The target is the hydrogenase maturation factor HypA: MHEASIVTELLRIASDECSKNGYTKIDSIKVIVGRATGVMTDALLFAFNVLKEDTLAKEANLIIEEIPVRGVCKDCGKEFESNENYLIFECPSCGSFSVNIISGKELNITEMEVSQ

Our starting nanobody, numbered sequentially along its chain, is: QVQLQESGGGLVQAGGSLRLSCTTSGFTVILVVLSWFRQAPGEEREFVGAIISSDGSTYYADSVKGRFTISRDNAKNTFYLQMNSLKTEDTAVYYCAASPLELDDLSDEDLYDLWGQGTQVTVSS

Here is the predicted structure of the unmutated complex.
Amino acid sequence: MHEASIVTELLRIASDECSKNGYTKIDSIKVIVGRATGVMTDALLFAFNVLKEDTLAKEANLIIEEIPVRGVCKDCGKEFESNENYLIFECPSCGSFSVNIISGKELNITEMEVSQ
Amino acid sequence: QVQLQESGGGLVQAGGSLRLSCTTSGFTVILVVLSWFRQAPGEEREFVGAIISSDGSTYYADSVKGRFTISRDNAKNTFYLQMNSLKTEDTAVYYCAASPLELDDLSDEDLYDLWGQGTQVTVSS
Repeated sequence: MHEASIVTELLRIASDECSKNGYTKIDSIKVIVGRATGVMTDALLFAFNVLKEDTLAKEANLIIEEIPVRGVCKDCGKEFESNENYLIFECPSCGSFSVNIISGKELNITEMEVSQ
Repeated sequence: QVQLQESGGGLVQAGGSLRLSCTTSGFTVILVVLSWFRQAPGEEREFVGAIISSDGSTYYADSVKGRFTISRDNAKNTFYLQMNSLKTEDTAVYYCAASPLELDDLSDEDLYDLWGQGTQVTVSS
């Protein structure tokens, strides 16, 4: 399940950064998640709450900000925005599957709150 | 904006060793698959190997098994390709690539969205 793999890496990054800065507890983690990643935010949150238990983040909240998909159709040239959460995109104007995704592939930690 | 940067390429004699590095800019980026590809002149780009960041599992193309090793240094946001027992057919531009998601086919270059610019490795006889 790729949400669990994402959370495993997220917790490793957050724990390393927390420890490097001399802190011992993570209170919150904020991530941005692009909808073009196909990541299901409910599944991500569920995996986080399960996997955090044996980490510095065991009492932490995960805050998810979703980034919509923006793309450009290669066939008709029109820009579009989509709130659909899947990996295959169809141009809403001409029905082409030949599209460039220009935003919505983000998967980043943007903020952490930590304490002693 | 995430970028990948290879380093460590150069000229080496056959039988020699070389270590390539790939550094990610932006240590807060969540990357699950980290891979190496290579492209010889006039050839299509081919898979060399990958490491899965969540469990450290490694995968290699048959042509490099036993000679190449992929490893990761989380403290430096860097992963490596250690190339031993180099052959002239290993001459290529080597690229690092990454994905935030698990991939069904690690060898399919079209599934990777993040790429480095490449570093030349030349193996002389």

Every structure and binding outcome here is a computational estimate, and none has been measured.

## L101D

Versus the parent, our best design so far, L101D is predicted to bind worse. This CDR3 leucine rests against T37 of the target, and with aspartate the nanobody cannot be placed reliably. Putting a charge where a nonpolar side chain sits is probably costly.

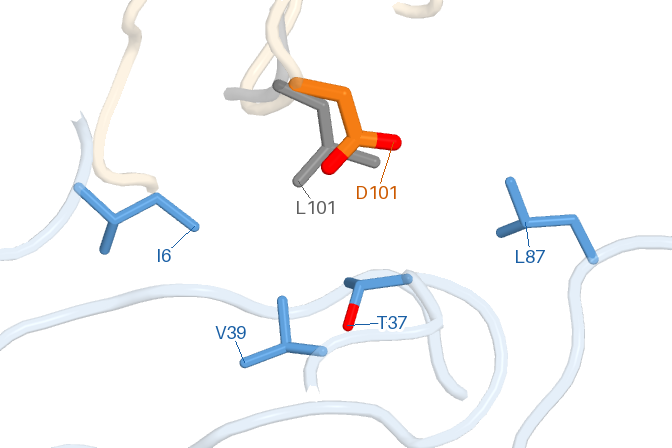
L101D near target I6, T37 and V39, with the old side chain gray, the new one orange and target residues blue. Only one of the repeated predictions is pictured each time, with dashes for its possible hydrogen bonds; the text counts only contacts that most of the models share.

## I30W

The I30W substitution is expected to compromise affinity. In CDR1, I30 nestles among target I6, E9, L10 and L107, and its backbone hydrogen-bonds to that of L107. Tryptophan yields no dependable complex, perhaps because its shape is a poor match for this space between helix and strand.

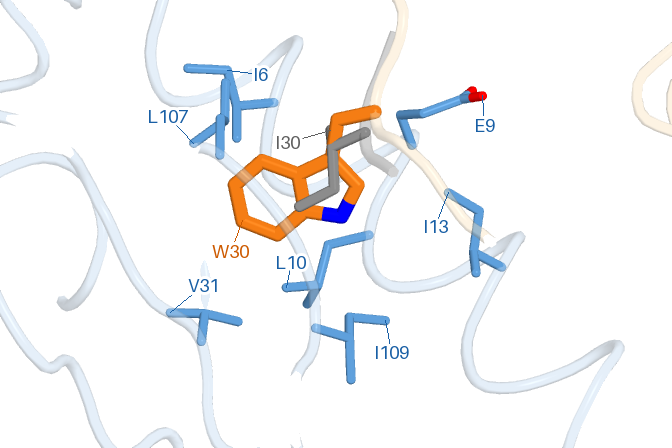
I30W among target I6, E9, L10 and L107.

## F27L

For mutant F27L, computed affinity is similar to the parent's. F27, in CDR1, has no consistent contact with HypA. Leucine just grazes target I13 and E17, while framework N74 loses its hydrogen bond to target R12. We keep the starting design.

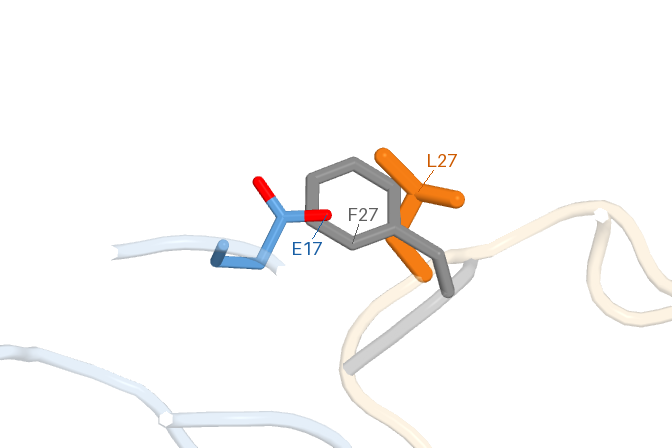
F27L beside target E17.

## F27Q

With F27Q, predicted affinity goes up. Where phenylalanine has no regular partner, glutamine brushes target N108, and next door the binder's T28 gains a backbone hydrogen bond to N108. The benefit may come from how the loop settles against the target's strand. This mutant becomes the parent.

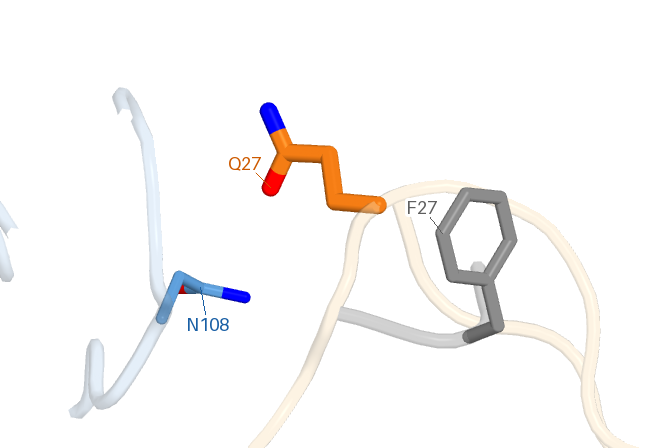
F27Q beside target N108.

## P100L

Against this new parent, P100L is predicted to bind far worse. The CDR3 proline lies against target L107, and the mutant has no trustworthy placement. Leucine is nonpolar too, so what is missing may be proline's compact ring or its restraint on the backbone.

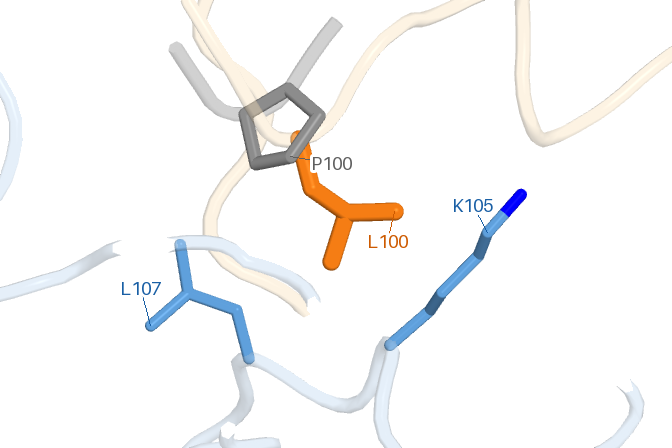
P100L with target K105 and L107.

## D113S

The D113S substitution weakens the modelled affinity. D113, in CDR3, forms a salt bridge with target K105. We have no reliable picture of the mutant complex, but a neutral serine cannot supply that charge pairing, which likely explains the loss.

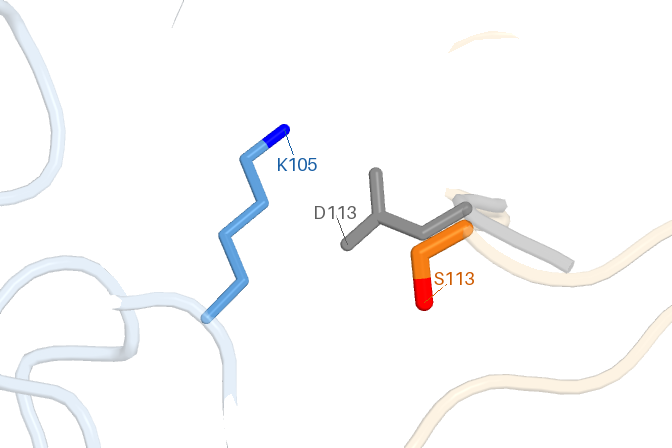
D113S opposite target K105.

## L101V

For mutant L101V, expected affinity is lower than the parent's. In the current parent, L101 only skims target I6, T37 and V39, yet with valine the binding arrangement becomes uncertain. Valine is shorter and branches closer to the backbone, so nonpolar character alone seems insufficient.

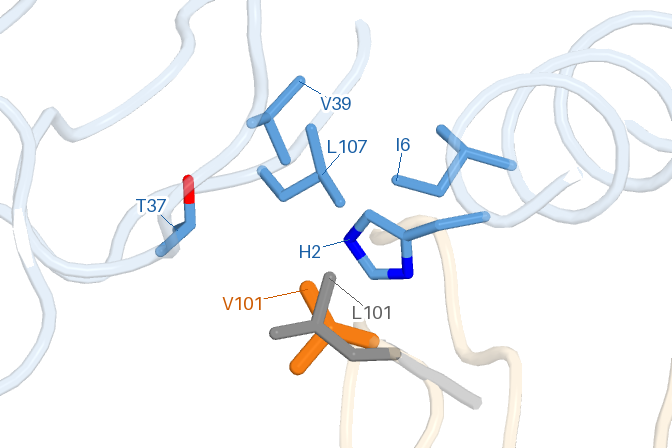
L101V near target I6, T37 and V39.

## I30F

With I30F, predicted affinity drops sharply. The parent's isoleucine fits against target I6, E9, L10, L107 and I109, whereas phenylalanine gives no convincing complex. A flat, rigid ring may be unable to settle where a branched aliphatic chain does.

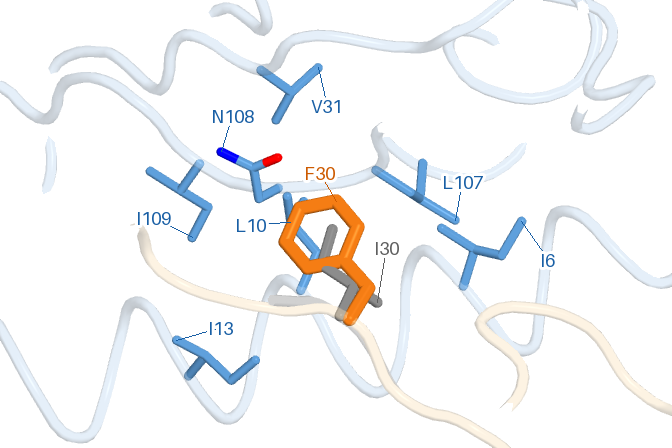
I30F among target I6, L10, L107 and I109.

## I30L

Versus the parent, I30L is predicted to bind far worse. Leucine has the same atoms as isoleucine, with the branch one carbon farther out, yet the snug packing between the target's helix and strand gives way to an uncertain placement. We can infer that this site reads shape as well as size.

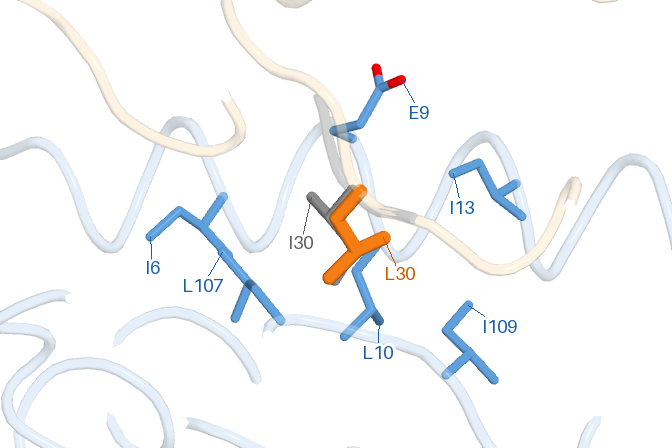
I30L among target I6, E9, L10, L107 and I109.

## E102Y

The E102Y substitution severely compromises computed affinity. E102, in CDR3, lies against target H2 and S5 and hydrogen-bonds to S5. The tyrosine mutant cannot be positioned with confidence. Its bulky, neutral ring is probably a poor substitute for a carboxylate at this polar start of the helix.

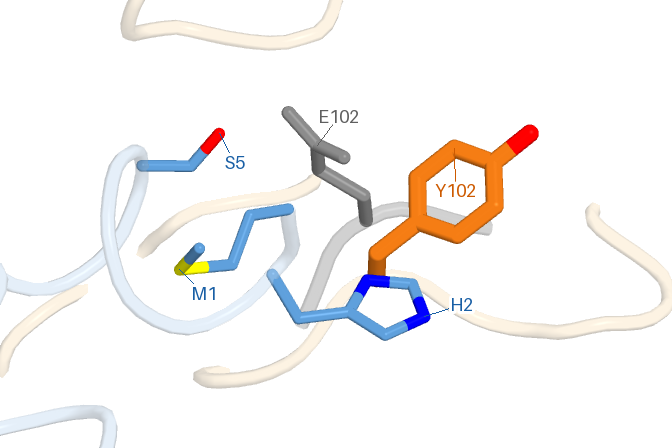
E102Y beside target M1, H2 and S5.

## V29F

For mutant V29F, predicted affinity is about level with the parent's. This CDR1 valine lightly contacts target I13, L107 and N108. Phenylalanine packs against N108, and so now does the binder's I30, but T28 loses its backbone hydrogen bond to that same target residue. The changes may cancel, and we keep valine.

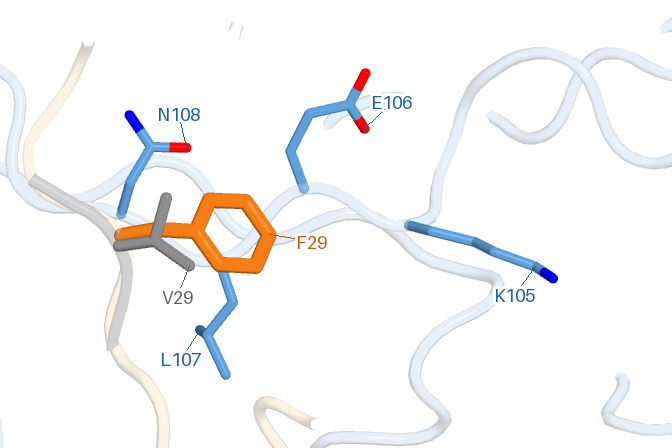
V29F alongside target K105, E106, L107 and N108.

## S53T

With S53T, modelled affinity rises. In CDR2, serine hydrogen-bonds to target E9, while threonine packs against it instead. The extra methyl group may give a closer fit that outweighs the lost bond. We carry S53T forward together with F27Q.

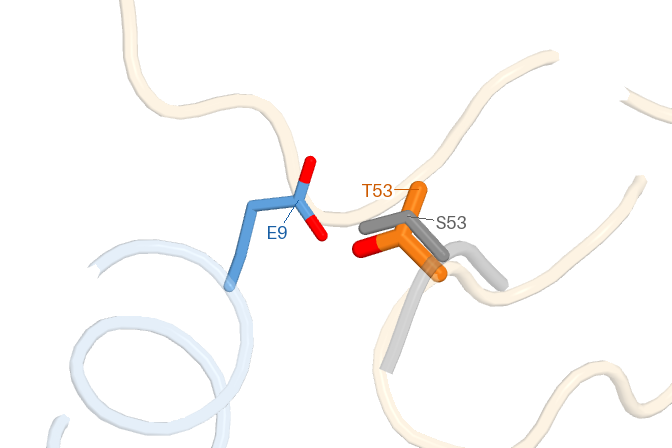
S53T next to target E9.

## L101N

Compared with that parent, L101N is expected to bind far worse. Leucine still makes only glancing contact with target I6, T37 and V39, and asparagine leaves us without a credible complex. A polar amide may suit this largely nonpolar patch poorly, although such light contacts do not explain the size of the loss.

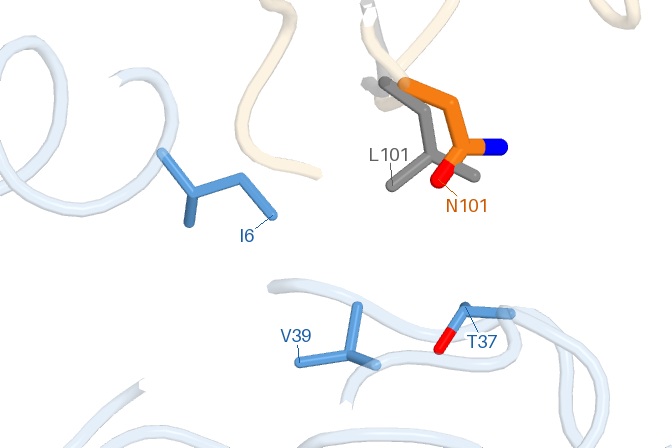
L101N near target I6, T37 and V39.

## T28F

The T28F substitution greatly boosts predicted affinity. In CDR1, threonine rests on target I109 and makes backbone hydrogen bonds to N108 and I109. Phenylalanine gives up the N108 bond, keeps both interactions with I109, and reaches I13 and E17 on the target's helix. Meanwhile, the binder's I30 trades packing against I109 for N108.

The gain plausibly comes from the ring covering more of the helix while the backbone stays paired with the strand. T28F joins the parent.

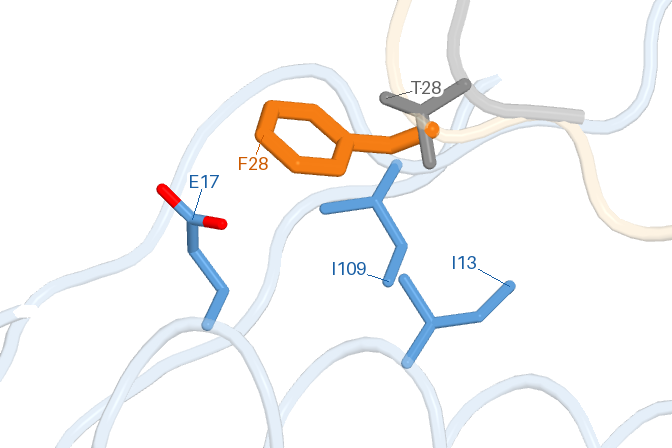
T28F with target I13, E17 and I109.

## S54G

For mutant S54G, computed affinity is lower than the parent's. This CDR2 serine sits against target S5 and T8, whereas glycine retains only a faint contact with T8. Removing the side chain probably costs packing, and it may also loosen the loop.

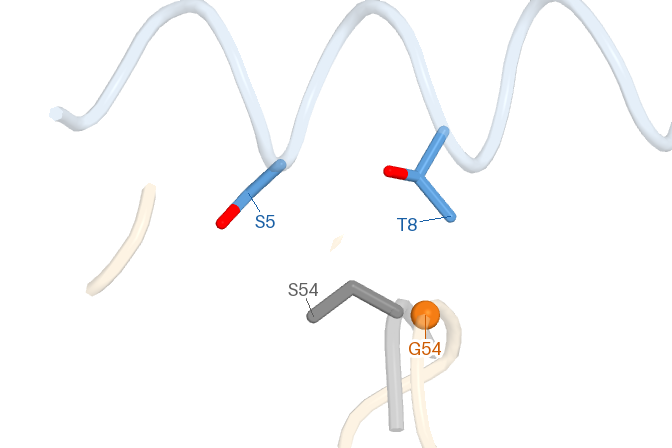
S54G beside target S5 and T8.

## L101Y

With L101Y, predicted affinity goes down. Tyrosine presses against target T37, replacing leucine's light contacts with I6, T37 and V39. The contacts do not clearly explain the result, though leucine may fit the patch as a whole better than a large ring does. Leucine stays.

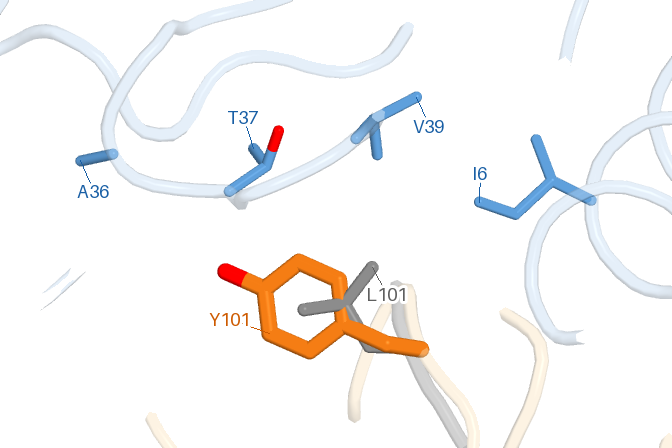
L101Y near target I6, A36, T37 and V39.

## What HypA asks of a binder

The best design carries F27Q, T28F and S53T, and is predicted to bind far better than the start: QVQLQESGGGLVQAGGSLRLSCTTSGQFVILVVLSWFRQAPGEEREFVGAIITSDGSTYYADSVKGRFTISRDNAKNTFYLQMNSLKTEDTAVYYCAASPLELDDLSDEDLYDLWGQGTQVTVSS

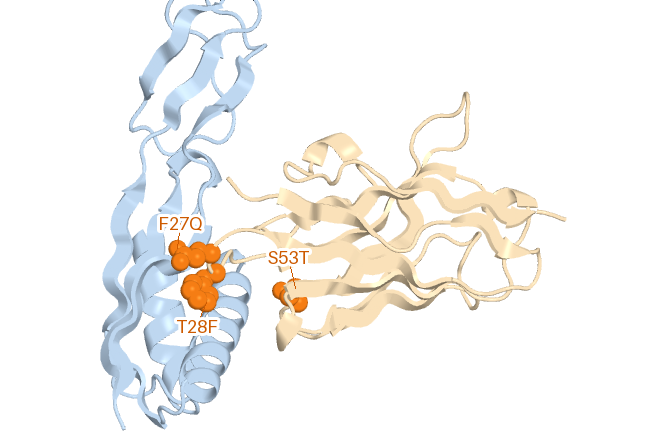
The whole complex, with HypA pale blue, the nanobody pale orange, and the side chains introduced by F27Q, T28F and S53T as orange spheres.

In this confidently modelled interface, CDR1 bridges a helix and a strand of HypA. The backbones of binder residues 28 and 30 pair with target I109 and L107, while their side chains reach the helix. The predictions favor an aromatic phenylalanine at 28 and specifically isoleucine at 30. At 27 they prefer polar glutamine to phenylalanine or leucine, even though it has little direct contact.

Along the helix, they favor small side chains that still pack: threonine at 53 against target E9, and serine at 54 against target S5 and T8. The binder's V32 also rests on target S5 and I6, and the framework takes part, with R72 forming a salt bridge to target E9 and N74 leaning on target R12. R72 lies close to the like charge of R12 too, but none of these three binder positions is varied here.

In CDR3, the predictions favor proline at 100 against target L107, glutamate at 102 to hydrogen-bond with target H2 and S5, and a medium-sized, nonpolar leucine at 101. They also favor aspartate at 113, although its earlier salt bridge to target K105 is not among the final contacts.

What they argue against is an aromatic ring or a shifted branch at 30, glycine at 54, leucine at 100, tyrosine at 102, serine at 113, and a shorter, polar, charged or aromatic replacement at 101.